# Minibinder edits against a Deinococcus PqqD family protein

The binder covered a group of strands on the target, a PqqD family protein from Deinococcus, along with an acidic loop and a neighbouring patch of helices. Two binder helices lay across the strands, and a long binder loop ran along a strand edge. Every structure was computed, and every binding outcome was inferred from those predictions without any measurement.

Target sequence: MWTADPDVLITDLQDELVLMHARSAQMYRLNDVARTIWQHLPASQETLLQALLTQYEVSPEQAGADLDRLLNELSRLEMVRRT

Starting binder: SDKELKKLLKILSAIVLDLLFDYNALKELIEELKRKGYDDEAKELEKLLHDFKDFIKEFLDLAEAFRAALFDDDGDGGFIYVFGLDRDEEEEEQ

This is the structural model for those sequences.
Amino acid sequence: MWTADPDVLITDLQDELVLMHARSAQMYRLNDVARTIWQHLPASQETLLQALLTQYEVSPEQAGADLDRLLNELSRLEMVRRT
Amino acid sequence: SDKELKKLLKILSAIVLDLLFDYNALKELIEELKRKGYDDEAKELEKLLHDFKDFIKEFLDLAEAFRAALFDDDGDGGFIYVFGLDRDEEEEEQ
């Protein structure tokens, strides 16, 4: 189960998302794929994978690899938590 | 020269932060107008919100370019792009 970190501030520009971590004030732009994943939180990784497969023309293998990479990056940046 | 670029990025990051807060405030105003039945006024402000979004995106693009020039870490087609200057990087000023 993945959840958004409560200290993240969000500005949704509709076709991209800007996140700011309140502690560091560092700002990040999320592309359309990352925005889609963020908006499904909280969710299991399986639920997030199905969202990608539904919305994008991508193989399950590619979607799985992309999702792993994205979630690890968001976790490294302290934007999400695994529960 | 990196010191001057970092100073400019610091200013730009502050501007962007203010613009992002203003964007959220405008969205809240639009929602309040809809709740109060001022649908035509809300619709006009939605047009302004769209233009404001495009204006903000120019500043985001600029901040991203300044950061890439300063730190040379423009990722390999990633999902997340770092822009602006965080508090720890601000401490290196002078």

Each candidate was made from the reference, the best design up to that point, and compared with it. All edits were to the binder.

## Candidate 1

K53R, G77F, F79D and V82K together were expected to enhance affinity, and the candidate became the reference. In the binder loop, F79 had rested against target N31, V33, D66 and L70. The smaller, polar D79 kept its backbone pairing with target N31 and added a hydrogen bond to it, possibly a better match for that amide. R53 still lay against target L13, K82 kept target Y28 but lost Q26, and F77 made no lasting contact. No single edit could be credited.

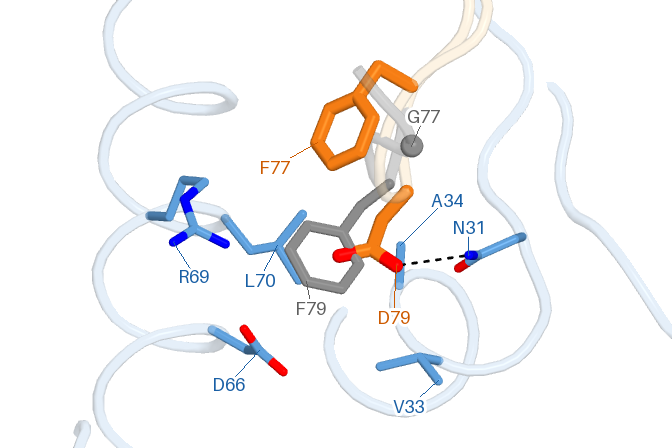
F79D and G77F near target N31, V33 and L70, with old side chains gray, new ones orange and target residues blue. Each close-up shows one of several predicted models, with close polar atoms joined by dashes; the description keeps to bonds found in a majority of the models.

## Candidate 2

D61S with F83G was expected to reduce affinity. S61, in helix 2, could not maintain the salt bridge to target R29. Glycine removed the ring that had covered target V18, M27, Y28 and R29, and the binder shifted, with its loop pairing to different target residues. The lost anchors probably allowed this slip.

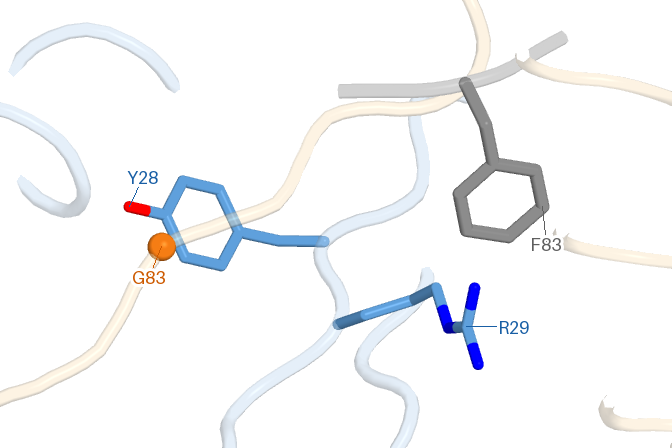
F83G near target Y28 and R29, with the old binder overlaid on the new pose.

## Candidate 3

L20I and L60I lowered the expected affinity. I20, in helix 1, still met target T11 and V18, and I60 still met target R29. Elsewhere, binder N24 lost its hydrogen bond to target I10, and binder K57 its salt bridge to target E16. Branching nearer the backbone may have subtly altered how the helices sat.

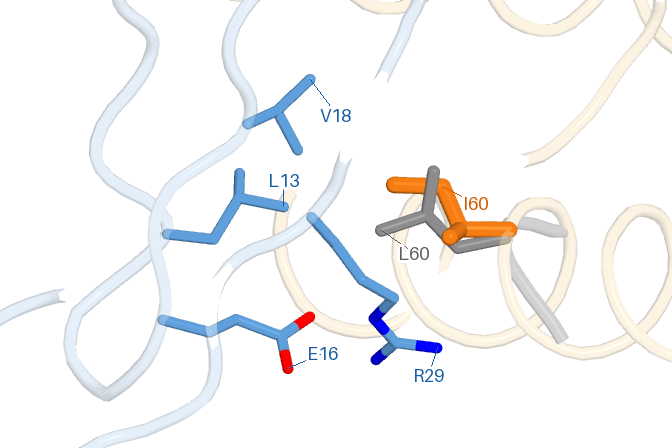
L60I among target L13, E16, V18 and R29.

## Candidate 4

N24T, L60R, Y81E and F83Y were expected to reduce affinity sharply. T24 lost the hydrogen bonds to target I10 and T11, and Y83 lost contact with target V18. R60 formed a salt bridge with target E16 but brought positive charge beside target R29. Although E81 paired with that arginine, the bridges from binder D61 and K57 to target R29 and E16 disappeared, so the new pairs seemed a poor exchange.

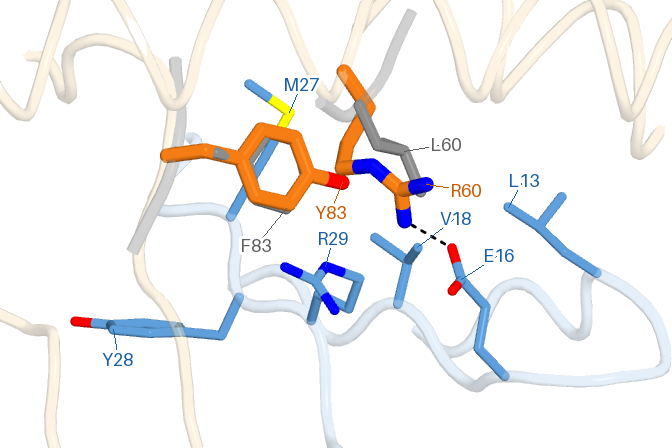
F83Y and L60R near target E16, V18, M27 and R29.

## Candidate 5

With N24S, R53H, K57N and D79L, expected affinity fell steeply. The binder could not be placed reliably, leaving its new contacts unknown. The edits removed side chains that had hydrogen-bonded to target I10, T11 and N31, as well as the lysine paired with target D15 and E16, plausibly too much polar anchoring to lose at once.

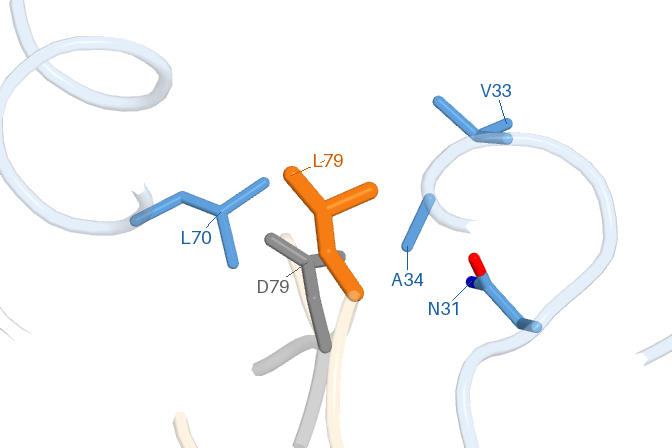
D79L near target N31, V33, A34 and L70.

## Candidate 6

F21I, L60V, G78R and D79A were expected to weaken binding. A79 kept the backbone pairing with target N31 but lost the side-chain hydrogen bond, while R78 gained a backbone bond there. V60 touched target L13 and R29. In helix 1, I21 only grazed target L9, and binder N24 lost its bond to target I10. The new contacts apparently did not offset these losses.

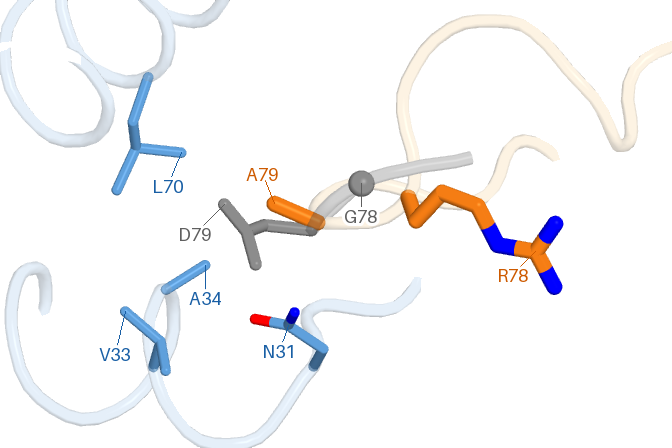
D79A and G78R near target N31, V33 and L70.

## Candidate 7

For D61H, G78E and I80Q, a large reduction in affinity was expected. No dependable pose emerged. Binder I80 had nestled among target Y28, L30, L70, E73 and L74, a mostly hydrophobic pocket likely to suit glutamine poorly. H61 also removed a negative partner of target R29.

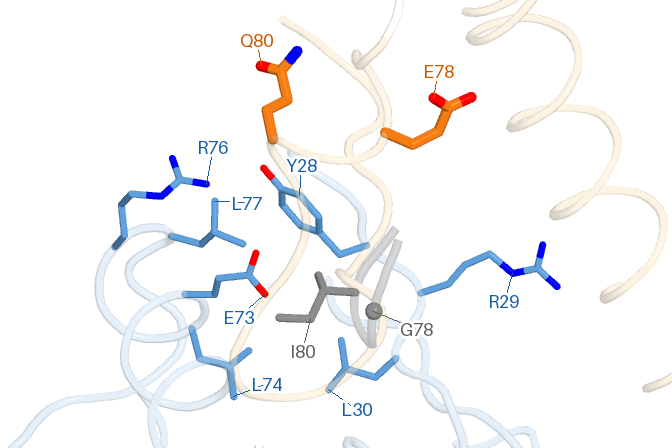
I80Q and G78E near target Y28, L30, E73 and L74, with the variant overlaid on the earlier pose.

## Candidate 8

S13I and Y81R raised the expected affinity, making this the new reference. In helix 1, I13 settled against target M27, which serine had only brushed, and binder L17 moved from target M20 to M27. Better hydrophobic cover of that methionine may have helped. R81 kept the backbone pairing with target R29 despite their like charges, and its own contribution was unclear.

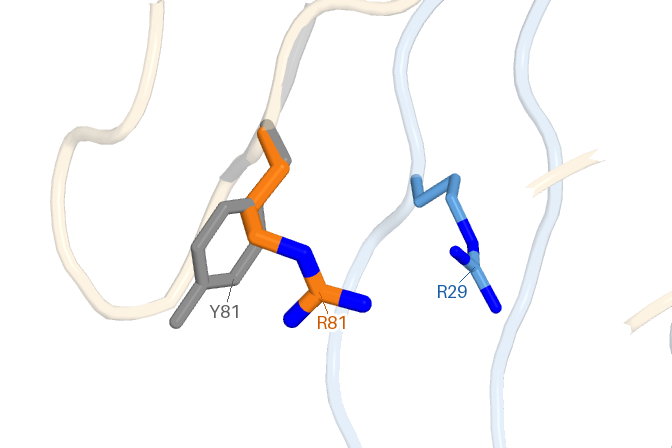
Y81R beside target R29.

## Candidate 9

R53M, K57R, E64R and D79E were expected to reduce affinity greatly. The predicted placement was too uncertain to read contacts from. E64R turned a salt-bridge partner of target R29 into a like charge, a plausible cause, and M53 could not reproduce the arginine's hydrogen bond to target Q14. The other edits preserved charge but changed reach.

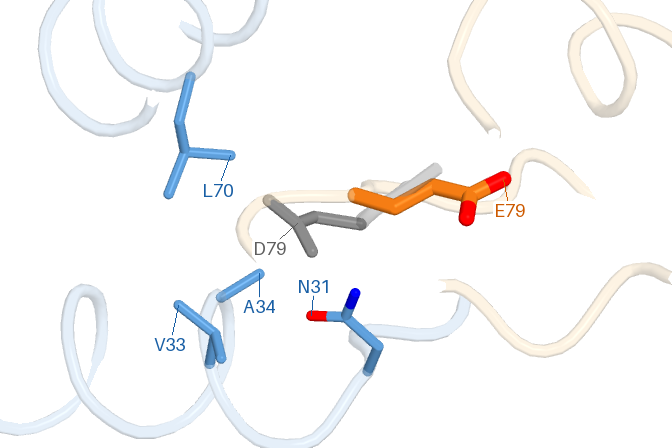
D79E near target N31, V33, A34 and L70.

## Candidate 10

N24G, R81E and F83Y brought a large drop in expected affinity. G24 lost the hydrogen bond to target T11. Y83 hydrogen-bonded to target R29 but left V18 and Y28. E81 formed no salt bridge with target R29, and binder E64 lost its own. As in candidate 4, adding an acid here came with the loss of a bridge from helix 2.

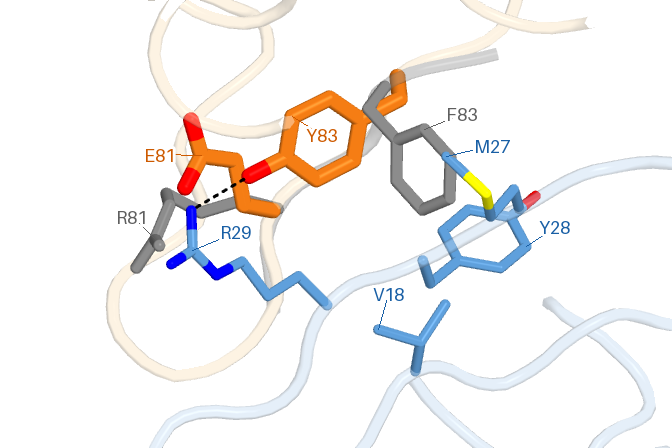
F83Y and R81E near target V18, M27, Y28 and R29.

## Candidate 11

I13M, Y23W, I80V and F83I left expected affinity about unchanged, and were not kept. M13 still covered target M27. W23 spread across target T11 through Q14 and hydrogen-bonded to the D12 backbone. The smaller V80 lost target L70 and E73, while I83 lost target V18 and Y28. Gains in helix 1 may have balanced the thinner loop packing.

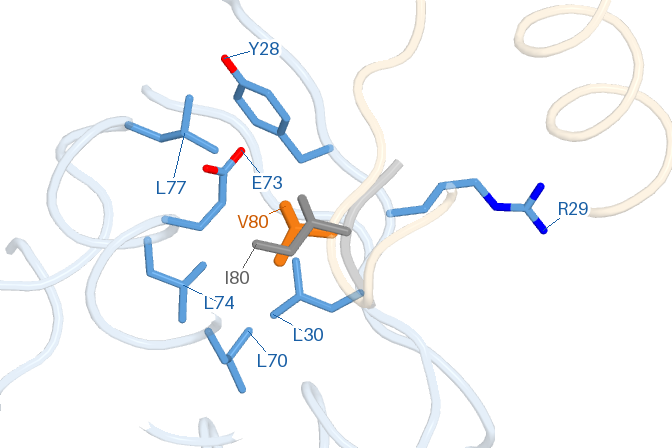
I80V among target Y28, L30, L70 and L74.

## Candidate 12

A reduction in affinity was expected from K43E, D61N and R81F. Position 43 made no lasting target contact, and F81 retained the backbone pairing with target R29. N61 offered that arginine a neutral hydrogen bond in place of a salt bridge, suggesting that the charge mattered.

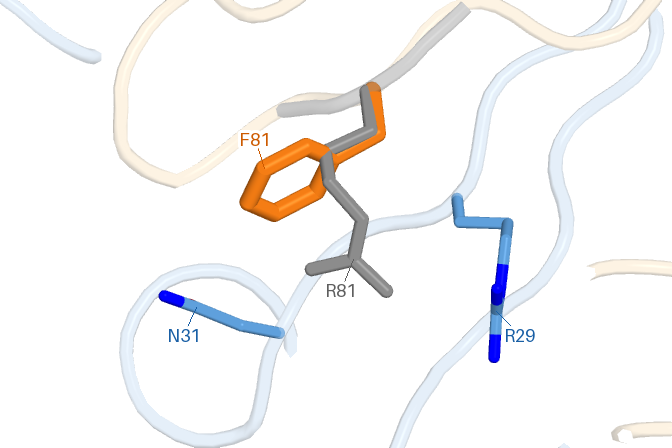
R81F near target R29 and N31.

## Candidate 13

L17F, Y23F and G84I were expected to reduce affinity substantially. F17 reached target M20 as well as M27, and I84 also leaned on target M27. F23, lacking the hydroxyl, kept target L13 but lost T11. These modest contact changes did not explain so large a decline.

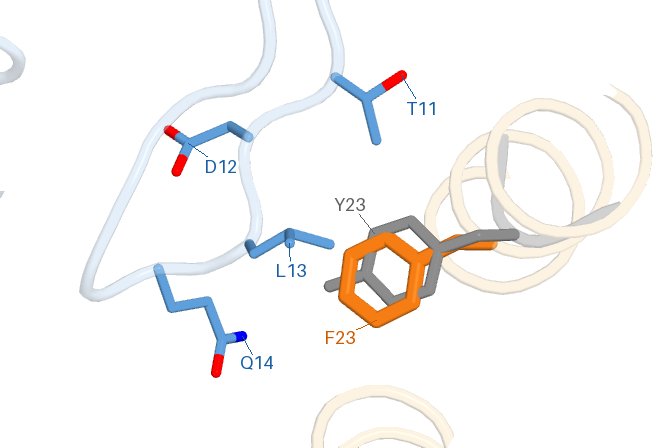
Y23F beside target T11, D12, L13 and Q14.

## Candidate 14

K27A, D76P and F77Y made little difference to expected affinity, so the reference stayed. A27 lost the hydrogen bond to the target D12 backbone, Y77 lost contact with target E73, and P76 remained clear of the target. Binder N24 regained its bond to target I10. The lost contacts were perhaps peripheral, or offset by that gain.

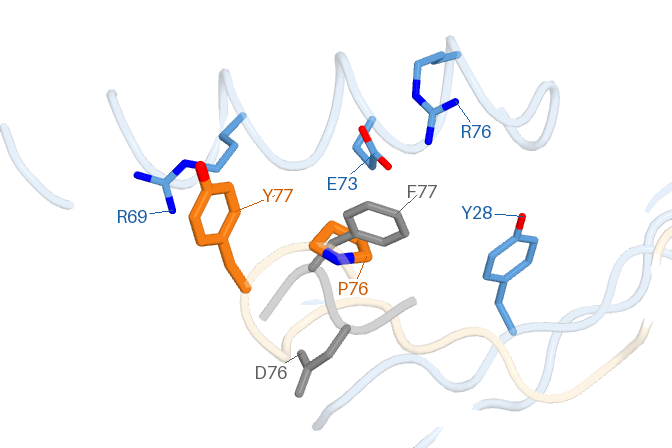
F77Y and D76P near target Y28, R69, E73 and R76.

## Candidate 15

I30V, G84T and D86T were expected to enhance affinity, and were carried forward. Where glycine had hardly reached the target, T84 hydrogen-bonded to target Q26 and the M27 backbone and lay against M27, although binder F83 lost its backbone pairing there. Threonine's hydroxyl and methyl seemed suited to this partly polar edge. V30 made no lasting contact and T86 only grazed target Q26, so T84 was the likeliest contributor, though it was not tested alone.

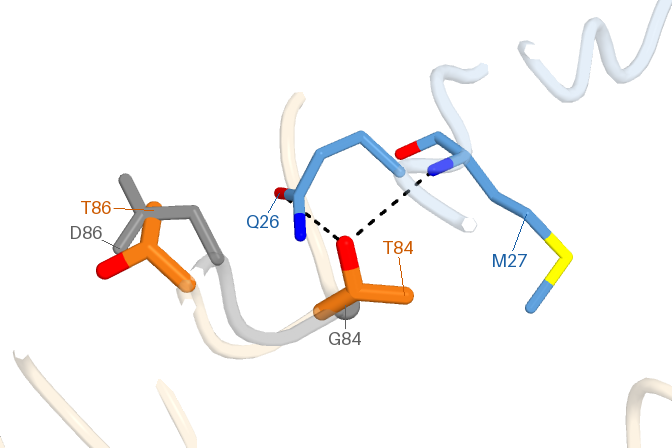
G84T and D86T beside target Q26 and M27.

## Candidate 16

Expected affinity was far lower with L60D, D61Y, G78S and T86N. The binder had no trustworthy pose. D60 put a charge where leucine had lain against target V18 and R29, and Y61 removed an acid paired with R29. Either seemed more disruptive than the edits at loop positions 78 and 86, which had scarcely met the target.

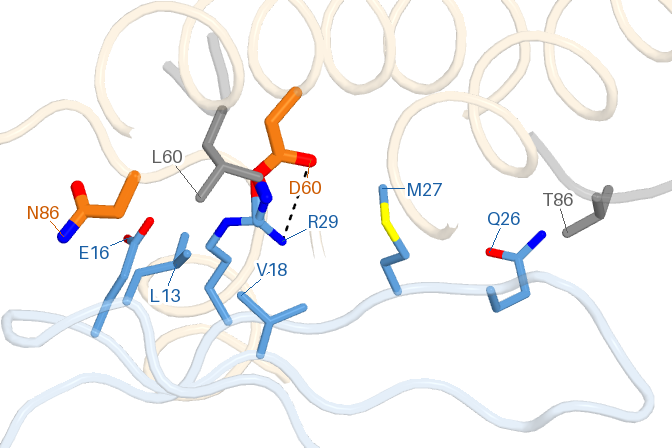
L60D and T86N with target V18, Q26, M27 and R29.

## Candidate 17

D61H, D79N and R81K were expected to cut affinity considerably. N79 preserved the contacts with target N31, and K81 the backbone pairing and packing with target R29. H61 hydrogen-bonded to target E16 and touched R29, but the salt bridge was gone. That loss was the clearest suspect, though N79 also removed a negative charge.

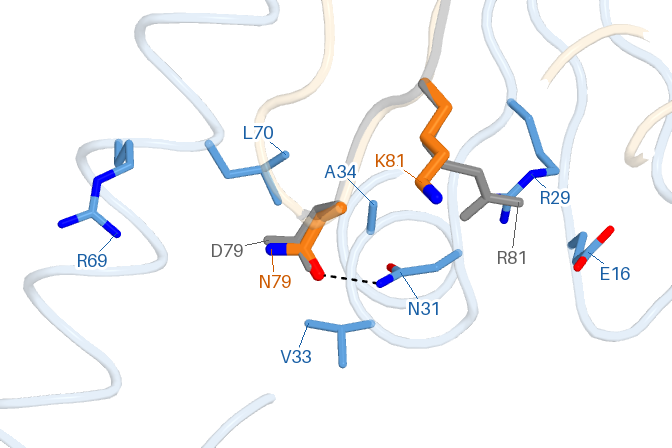
D79N and R81K near target R29, N31, V33 and L70.

## The final design and what the target favored

Candidate 15 was the best overall, carrying the edits of candidates 1, 8 and 15. Its interface was confidently predicted, and its expected affinity was far above that of the start.

Final binder: SDKELKKLLKILIAIVLDLLFDYNALKELVEELKRKGYDDEAKELEKLLHDFRDFIKEFLDLAEAFRAALFDDDGDFGDIRKFTLTRDEEEEEQ

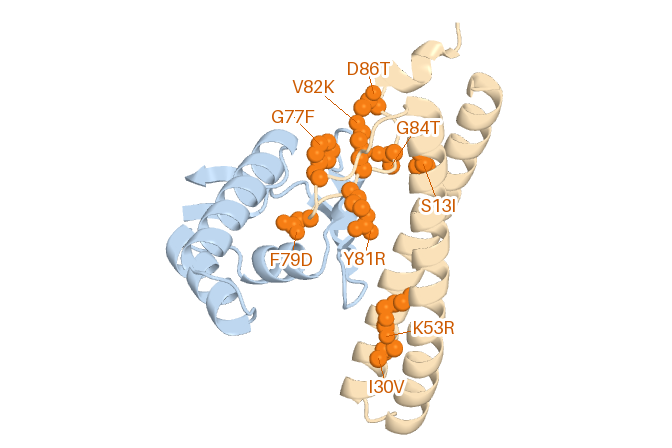
The final complex, with the target pale blue, the binder pale orange and side chains that differ from the start as orange spheres.

The predictions favored acids at binder positions 61 and 64 around target R29, with leucine at 60 beside them. Every candidate that replaced D61 or L60 fared worse, though always with other edits present. The same held for binder N24, which hydrogen-bonded to target I10 and T11. Binder R53 and K57 supplied long, basic side chains for the target's acidic loop, while binder L17, L20 and Y23 covered target M20, M27, V18, T11 and L13.

In the binder loop, the predictions favored backbone pairing with target R29 and N31, aspartate at 79, hydrophobic side chains at 80 and 83, and threonine at 84 beside target Q26 and M27. Combinations to avoid were those that shortened N24, removed the acids facing target R29, put a charge at 60 or glutamine at 80, or placed glycine or tyrosine at 83.